# Designing a minibinder against a Hexamita inflata phosphatase

The target is a protein-tyrosine-phosphatase from Hexamita inflata.

Target sequence: MYKNRAVYDQILPNLFLGGQQCVTHEFASDYAALAITTTDLGKPTWAREYLHIQLEDNPQEPAERVKQAIKSGLEYIDRHIDDGIVVYCGMGVSRSATIIIAYIMRQYKWTFERALQFVKTKRDVCPNLKFRAVLAKYQFEAKWVE

Starting binder: QSPYDYEEMSNVQKFFLSRLEGVENPEEALEQFKQAVANQEEISEDDLELVEAFQVAVDYKKAEEAQQQ

The predicted pose of the binder on its target:
């Protein structure tokens, strides 16, 4: 029997990963919120700023849509990392984890596998096959902004 | 150069190859992935590139298995 997951886990200083229970969690600080969800759950009352990225946790999501969600997510994290940001989806294991793994890959210039293993030391994540394949294919370096 | 040189495989090709570890029927795994892509409401060039990478991994796995006979 799997244990219930924590509402969120800290991945790096100022960077938190969780599921949709983050929406109603009482955070001690005014962090930015980044939701990767099917529907817009609305800005949490604790959040200083909010972005919703629409994405299904579905391996049939087009790879281009997954790539664009990652690019948008990384840009938002860049804007808020100095103040703090909570990145969440439904369960906090696939959609939001994908964005976090991409961030780690870019920041440390790590392979997908190494970044996945690092994130797993903080939260037991498991992105779906399509998301993993997109992560393995692309490097999310600064030159991606061109 | 051999088309099945592991060190020349891309990261996504290696990713798919690792997913074939312990898979009894690599061609069936590829076909399932192709069907998932075919069932998408929208199919991008990026999706087709993933299918091609998976095909390369399957071809590598089959050549590896043939060398064991």
């Amino acid at each position: 029997m799997y244990k219930n997951r924590a509402v969120y886990d800290q991945i790096l200083p100022n960077l938190f990963l969780g599921g949709q229970q983050c929406v109603t969690h009482e955070f001690a600080s005014d962090y930015a919120a980044l939701a990767i969800t099917t529907t817009d759950l609305g800005k949490p009352t604790w959040a200083r700023e909010y972005l919703h990225i629409q994405l299904e946790d579905n391996p049939q999501e087009p790879a281009e849509r997954v790539k664009q969600a990652i690019k948008s997510g990384l840009e938002y994290i860049d804007r808020h990392i100095d103040d703090g940001i909570v990145v969440y989806c439904g369960m906090g294991v696939s959609r939001s984890a994908t964005i976090i793994i991409a961030y780690i890959m870019r920041q440390y210039k790590w392979t997908f596998e190494r970044a996945l293993q690092f994130v797993k030391t903080k939260r037991d994540v498991c992105p779906n096959l399509k998301f993993r394949a997109v992560l393995a294919k692309y490097q999310f370096e600064a030159k991606w902004v061109e | 150069q051999s088309p099945y040189d592991y060190e020349e495989m891309s990261n996504v090709q290696k990713f798919f190859l690792s997913r074939l570890e312990g898979v009894e029927n690599p061609e069936e795994a590829l076909e399932q992935f192709k069907q998932a892509v075919a069932n998408q409401e929208e199919i991008s060039e990026d999706d087709l590139e993933l299918v091609e990478a998976f095909q390369v991994a399957v071809d590598y796995k089959k050549a590896e298995e043939a060398q064991q006979q």

Every structure and every effect on binding described here is a computed prediction, not a measurement.

## Round 1: D47N/L50A

Both residues sit in the binder's third helix. D47 lies against target P62 and A63, hydrogen-bonds to the A63 backbone and forms a salt bridge with target K130. L50 rests on target K130, A133 and K137. Is predicted binding enhanced by D47N/L50A?

Result: No, it is greatly diminished, and the starting design stays. The variant cannot be placed reliably on the target. Asparagine lacks the charge for a salt bridge and alanine removes most of a hydrophobic side chain, so either change could be responsible.

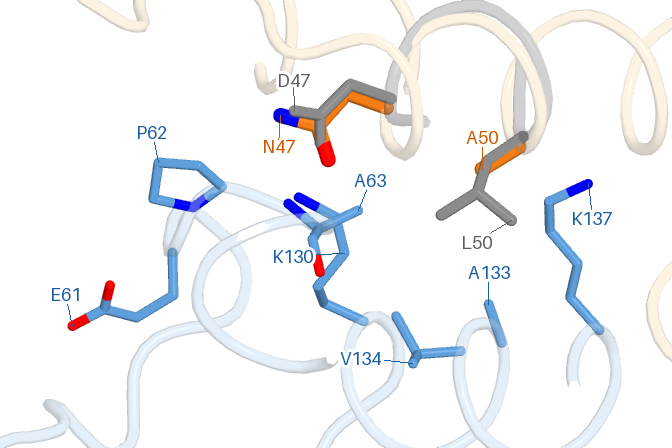
D47N/L50A laid onto the earlier design's pose near target A63, K130, A133 and K137, with old side chains gray, new ones orange and target residues blue. In every panel, a dashed line is a polar contact in that particular model; the text goes by what most predictions agree on, which may be fewer bonds.

## Round 2: F15W/A36R

F15, in the binder's first helix, nestles among target F112, L129, R132, A133 and A136. A36, in the second helix, only grazes target Q60. Would F15W/A36R make the binder better?

Result: Probably not; it looks far worse, with no dependable binding position. Tryptophan may be too large for the space phenylalanine fills, though the long, positive arginine could also interfere.

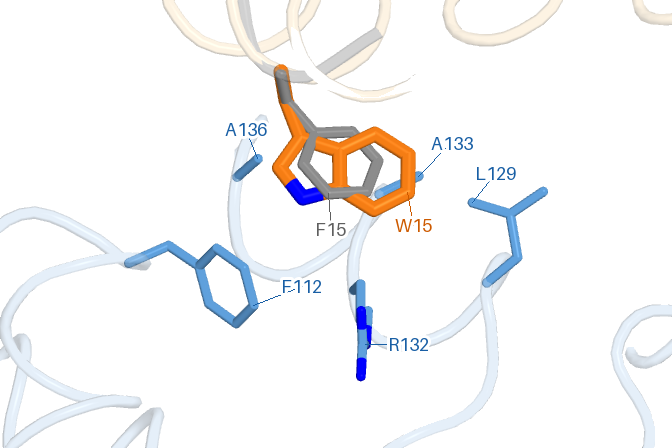
F15W laid onto the earlier design's pose, among target F112, L129, R132, A133 and A136.

## Round 3: F15Y/L50Q

Binder F15 and L50 lie on different helices, but both bring nonpolar side chains to target A133 and its neighbors. How does predicted affinity respond to F15Y/L50Q?

Result: It falls sharply, and how the variant would dock is uncertain. Both changes add polar groups, which are costly to bury without hydrogen-bond partners. That may be the problem at either site.

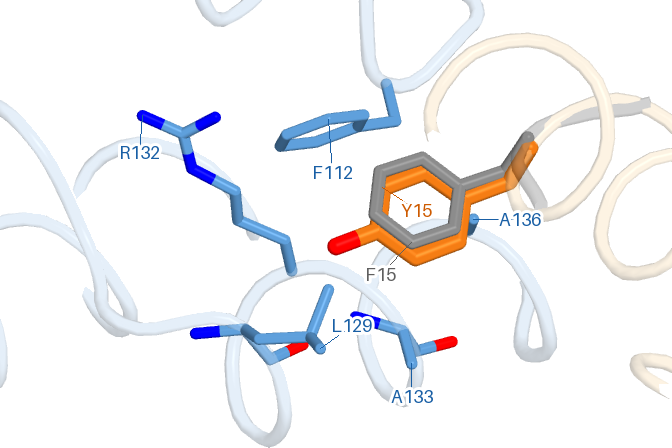
F15Y laid onto the earlier design's pose, beside target F112, L129, R132, A133 and A136.

## Round 4: Q40V/L50F

Q40, in a binder loop, touches target Q60 and hydrogen-bonds to target K130. L50 meets the same lysine, along with target A133 and K137. Does Q40V/L50F enhance predicted binding?

Result: No, it is much diminished, and no trustworthy complex emerges. Valine's side chain cannot hydrogen-bond, while a rigid phenyl ring may crowd the space that suits leucine.

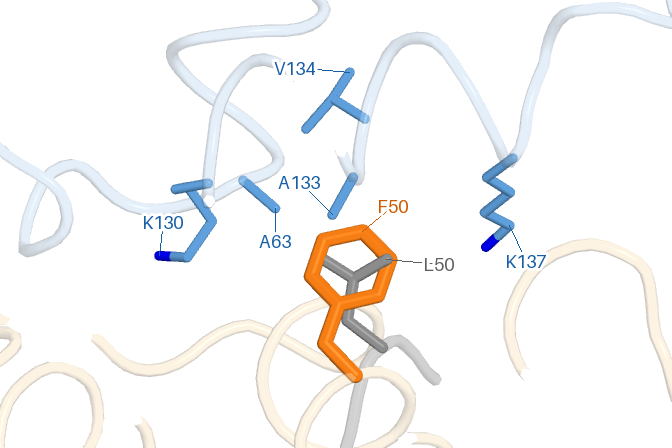
L50F with target A63, K130, A133, V134 and K137.

## Round 5: A36Q/D46Y

Binder A36 brushes target Q60. D46, in the third helix, touches target A63, forms a salt bridge with K67 and hydrogen-bonds to Y138, although it lies near the target's similarly charged E64. Would A36Q/D46Y improve the binder?

Result: Probably not; it looks far worse, and its placement is unresolved. Tyrosine would remove the repulsion from E64, but also gives up the salt bridge and adds bulk, plausibly a poor trade. A36Q may contribute too.

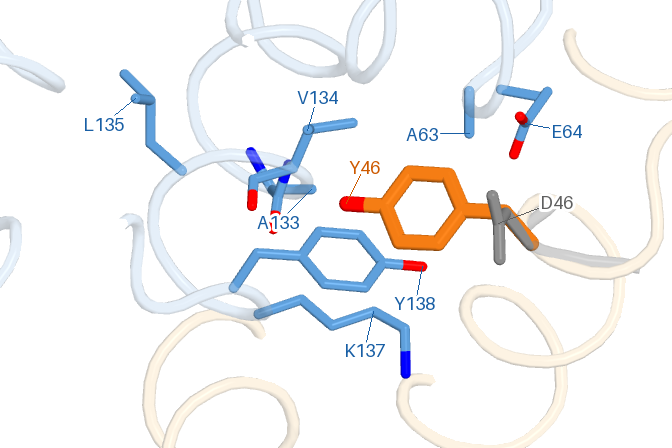
D46Y laid onto the earlier design's pose, near target A63, E64, K137 and Y138.

## Round 6: V12A/S44D

V12, in the binder's first helix, leans on target K137. The binder's loop residue S44 hydrogen-bonds to the backbone of target E64. What happens to predicted affinity with V12A/S44D?

Result: It drops steeply, leaving no reliable docking arrangement. Alanine offers less surface to the lysine's hydrocarbon stem, and aspartate brings a negative charge toward E64. Either could be costly.

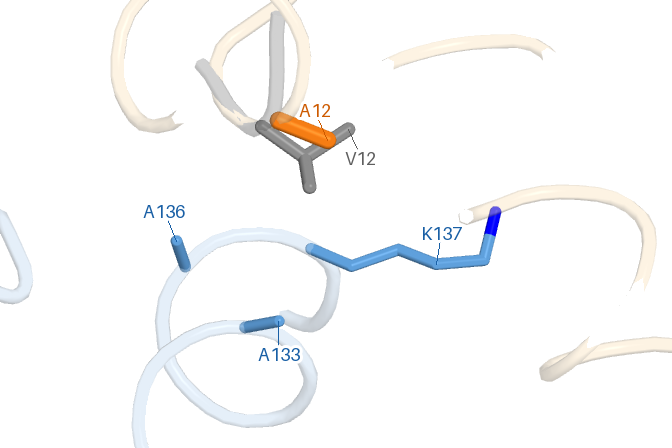
V12A laid onto the earlier design's pose, with target A133, A136 and K137.

## Round 7: N11F/F16N

In the binder's first helix, N11 makes glancing contact with target A136 and Q139, and F16 covers target A133. Is predicted binding enhanced by N11F/F16N?

Result: No, it is greatly diminished, and the variant finds no convincing position. A ring at the interface's edge probably cannot replace one over A133, where asparagine would offer little hydrophobic packing.

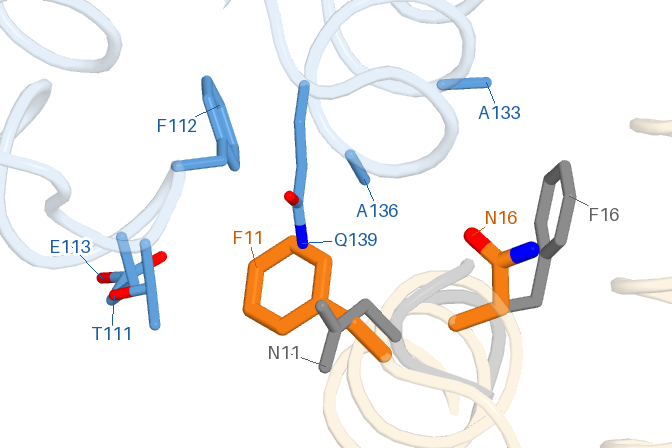
N11F/F16N laid onto the earlier design's pose, near target F112, A133, A136 and Q139.

## Round 8: N11D/R19E

Binder N11 skims target A136 and Q139. R19, further along the first helix, rests on target L129 with its positive charge close to target R132. Would N11D/R19E make the binder better?

Result: Probably, yes. It is predicted to bind better and becomes the best design so far. E19 keeps the L129 contact and forms a salt bridge with R132, while binder F33 gains contact with target K130. D11 stays marginal. Replacing repulsion with attraction is the likeliest explanation, though neither change is tested alone.

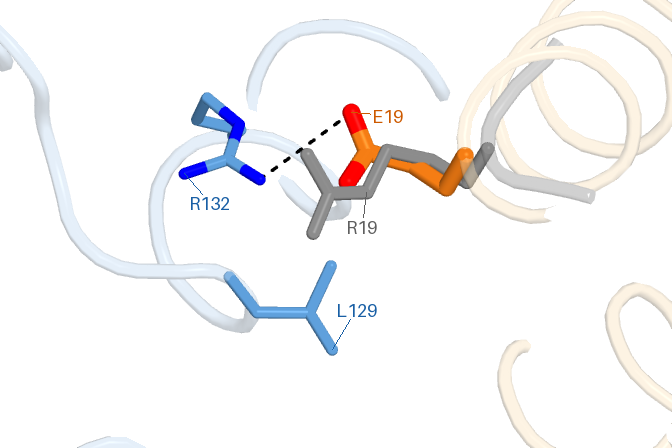
R19E with target L129 and R132.

## Round 9: N39Q/Q40T

The background now includes D11 and E19. Binder N39, in the second helix, scarcely reaches target Q60, while Q40 lies against it and hydrogen-bonds to target K130. How does N39Q/Q40T affect predicted affinity?

Result: It falls a long way. Q39 packs against Q60 and hydrogen-bonds to it, and T40 reaches the Q60 backbone and target P62. The bond to K130 is gone, however, probably because threonine is too short, and the new contacts apparently do not compensate.

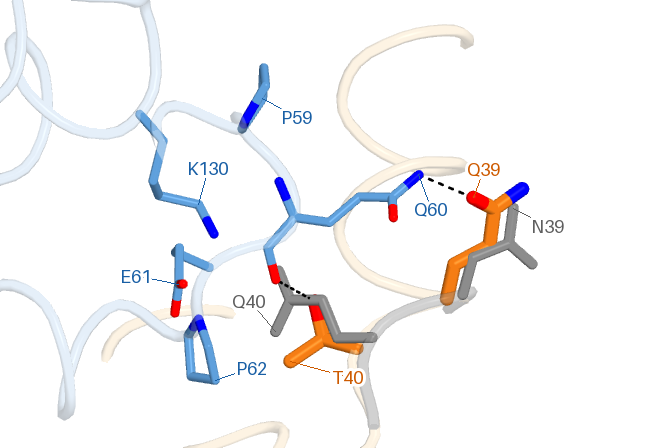
N39Q/Q40T with target P59, Q60, E61, P62 and K130.

## Round 10: N39A/Q40T

The same binder pair is changed: N39, on the fringe of target Q60, and Q40, the partner of target K130. Does N39A/Q40T enhance predicted binding?

Result: No, it is much diminished. A39 touches Q60, and T40 again trades K130 for the Q60 backbone and P62. Binder A36 meets target P59, while D46 loses its hydrogen bond to target Y138. Similar outcomes with different residues at 39 point toward the shared Q40T, without isolating it.

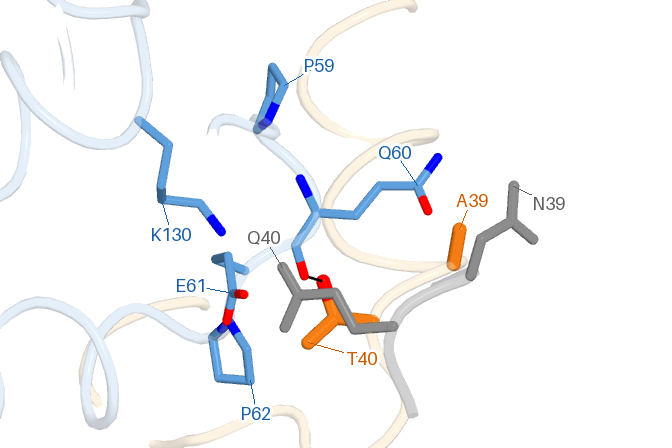
N39A/Q40T with target P59, Q60, E61, P62 and K130.

## Round 11: F15V/F16V

Binder F15 spans target F112, L129, R132, A133 and A136, with F16 also over A133. Would F15V/F16V improve the binder?

Result: Probably not; it looks far worse. V15 reaches only F112 and R132, V16 just brushes L129, and neither covers A133. Binder F54 picks up L129, but F33 loses target K130 and D47 loses target P62. Valine is hydrophobic, yet seems too small to fill this patch, and it also favors helices less.

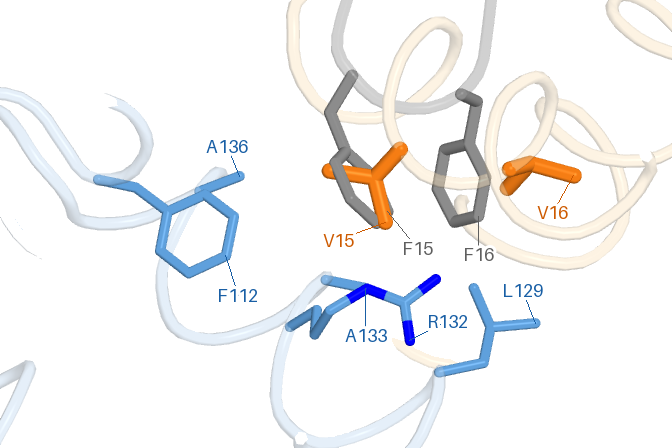
F15V/F16V with target F112, L129, R132, A133 and A136.

## Round 12: V12Y/F16Y

A helical turn apart on the binder, V12 contacts target K137 and F16 contacts target A133. What does V12Y/F16Y do to predicted affinity?

Result: It falls sharply, with no credible bound arrangement. Tyrosine may be too bulky at 12, or its hydroxyl may be unwelcome at 16.

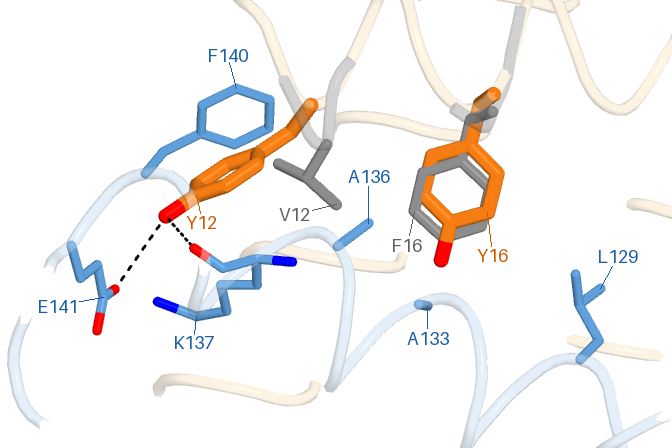
V12Y/F16Y with target L129, A133, A136, K137 and F140.

## Round 13: E19D/D46E

Binder E19 touches target L129 and pairs with R132. D46 pairs with target K67 and hydrogen-bonds to Y138, close to the target's E64. Is predicted binding enhanced by E19D/D46E?

Result: No, it is diminished. Both salt bridges survive, but the shorter D19 loses L129. The longer E46 gives up the Y138 bond and presses against A63 and the like-charged E64. Side-chain length seems to matter even when charge is preserved.

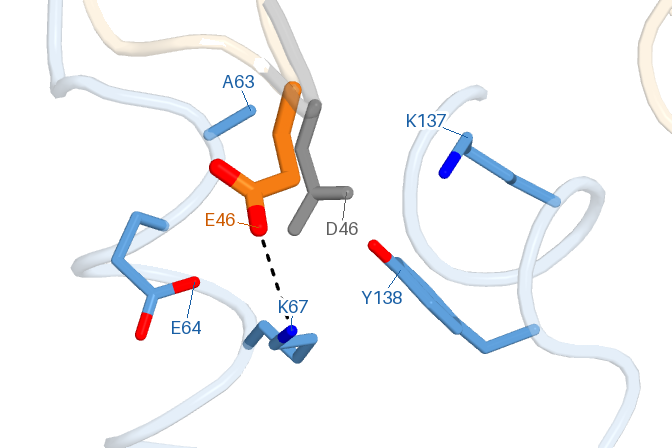
D46E with target A63, E64, K67, K137 and Y138.

## Round 14: V12I/F15L

Binder V12 sits against target K137, and F15 fills the patch formed by target F112, L129, R132, A133 and A136. Would V12I/F15L make the binder better?

Result: Probably not; it looks much worse. I12 adds contact with A136, binder D11 hydrogen-bonds to target Q139, and F16 reaches L129. L15, however, retains only R132 and A133. As with valine, the lost reach of the phenyl ring is the likely cost.

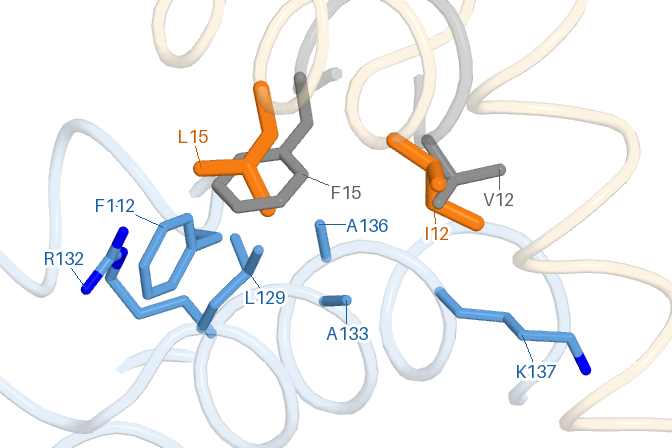
V12I/F15L with target F112, L129, R132, A133, A136 and K137.

## Round 15: D11N/E19F

Binder D11 lightly touches target A136 and Q139, while E19 lies on target L129 and bridges to R132. How does predicted affinity respond to D11N/E19F?

Result: It holds about steady, and the best design so far keeps D11 and E19. N11 settles against target Q139 and F140. F19 loses the salt bridge but stays on L129, which binder F16 now also touches. Hydrophobic packing may stand in for the charge pair, so removing the original arginine's repulsion may matter more than the bridge itself.

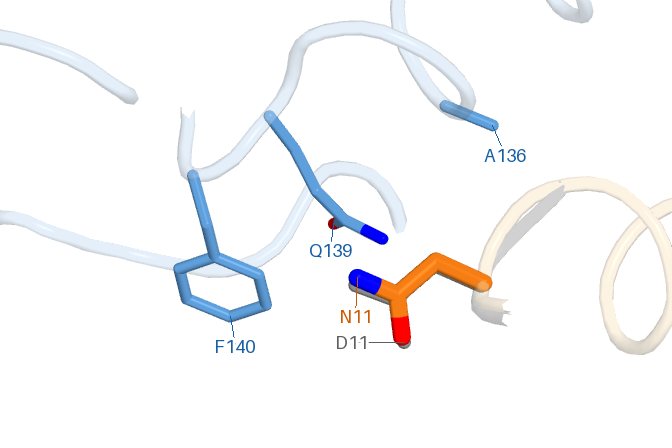
D11N with target A136, Q139 and F140.

## Round 16: Q40E/E49Q

Binder Q40 touches target Q60 and hydrogen-bonds to K130. E49, in the third helix, lies along target K137 and forms a salt bridge with it. Does Q40E/E49Q enhance predicted binding?

Result: No, it is diminished. E40 keeps Q60, adds target P62 and forms a salt bridge with K130, while Q49 holds K137 through packing and a neutral hydrogen bond. Binder D11 and N39 also gain contact with target F140 and Q60, respectively. The contacts do not clearly explain the decline. Perhaps the K137 bridge is worth more, since binder D47 already pairs with K130.

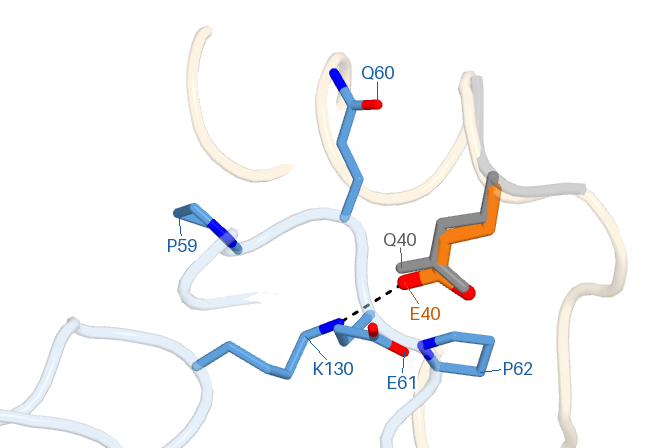
Q40E with target P59, Q60, E61, P62 and K130.

## Round 17: E19V/D47Y

Binder E19 engages target L129 and R132. D47 fits against target P62 and A63, bonding to the A63 backbone and pairing with K130. Would E19V/D47Y improve the binder?

Result: Probably not; it looks far worse, and its position on the target is uncertain. Both salt bridges become impossible. Since round 15 tolerates an uncharged residue at 19, suspicion falls more on the bulky Y47, although valine may also fit poorly.

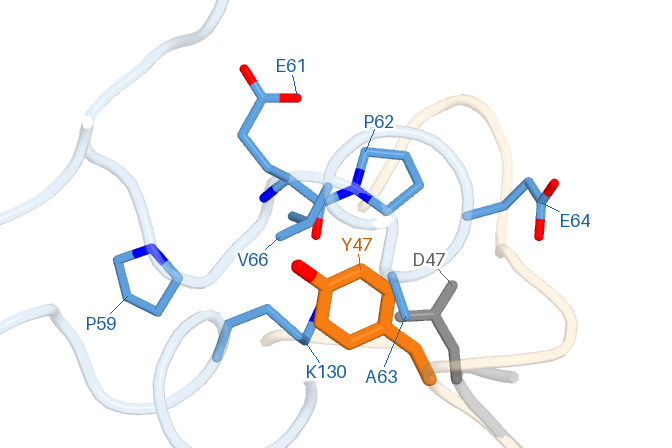
D47Y laid onto the earlier design's pose, near target P62, A63, E64 and K130.

## Round 18: A36S/E42W

Binder A36 grazes target Q60, and the loop residue E42 has only faint contact with target P62 and R65. What happens to predicted affinity with A36S/E42W?

Result: It rises, making this the best design so far. W42 packs against P62 and target E64, while S36 only skims target P59 and Q60. Binder E41 gains a salt bridge with R65 and S44 regains its bond to the E64 backbone, though F33 loses target K130. Aromatic rings stack well on proline, so W42 plausibly steadies the loop, but S36 may contribute.

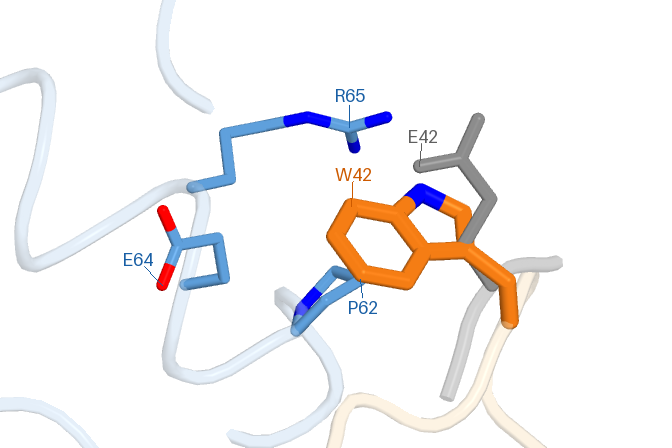
E42W with target P62, E64 and R65.

## Round 19: S36K/W42E

In the updated binder, S36 sits at the edge of target P59 and Q60, and W42 lies on target P62 and E64. Is predicted binding enhanced by S36K/W42E?

Result: No, it is diminished. K36 meets Q60, but E42 hardly reaches P62, and the loop loses both E41's salt bridge to target R65 and S44's bond to the E64 backbone. This supports a role for the tryptophan, although the lysine prevents a clean comparison.

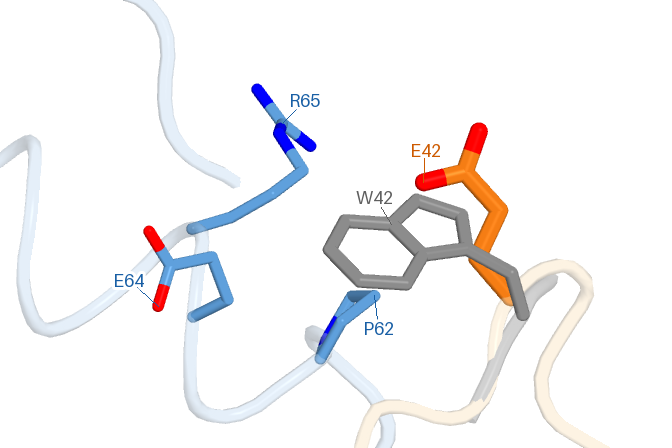
W42E with target P62, E64 and R65.

## What this target wants from a binder

The best design overall comes from round 18 and carries N11D/R19E/A36S/E42W. It is predicted to bind far better than the start, with a confidently modelled interface.

Final binder: QSPYDYEEMSDVQKFFLSELEGVENPEEALEQFKQSVANQEWISEDDLELVEAFQVAVDYKKAEEAQQQ

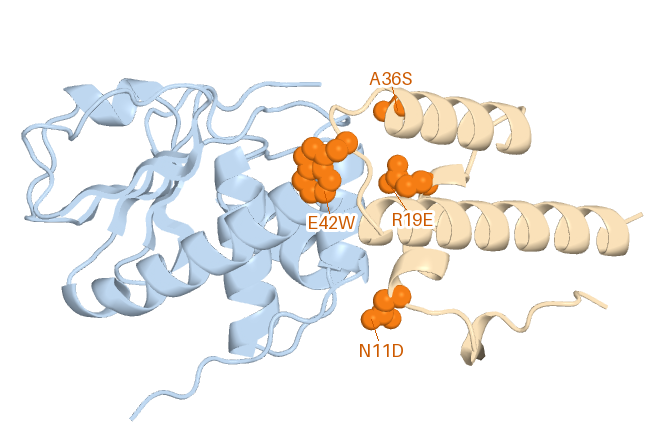
The whole final complex, with the target pale blue, the binder pale orange and side chains that differ from the start as orange spheres.

Because changes come in pairs, preferences at single positions are inferences. The predictions favor a closely fitted hydrophobic center: binder F15, F16 and L50 around target A133, with F33 on target L129 and V12 on target A136 and K137. Variants that shrink or enlarge F15 or L50, or make F15, F16 or L50 more polar, all fare far worse.

Around that center, they favor acidic binder residues facing the target's positive charges: D47 at K130, D46 at K67, E49 at K137, E41 at R65 and E19 at R132. Position 19 also appears to accept phenylalanine, which keeps contact with L129. In the binder's loop, they favor Q40 reaching target K130, S44 bonding to the target's E64 backbone, and a broad aromatic residue, W42, on target P62.

They argue against a positive charge facing target R132, a short residue at binder position 40, and bulky rings in place of D46 or D47. Even swaps that preserve charge or hydrophobicity deserve caution, because this surface appears sensitive to side-chain length and shape.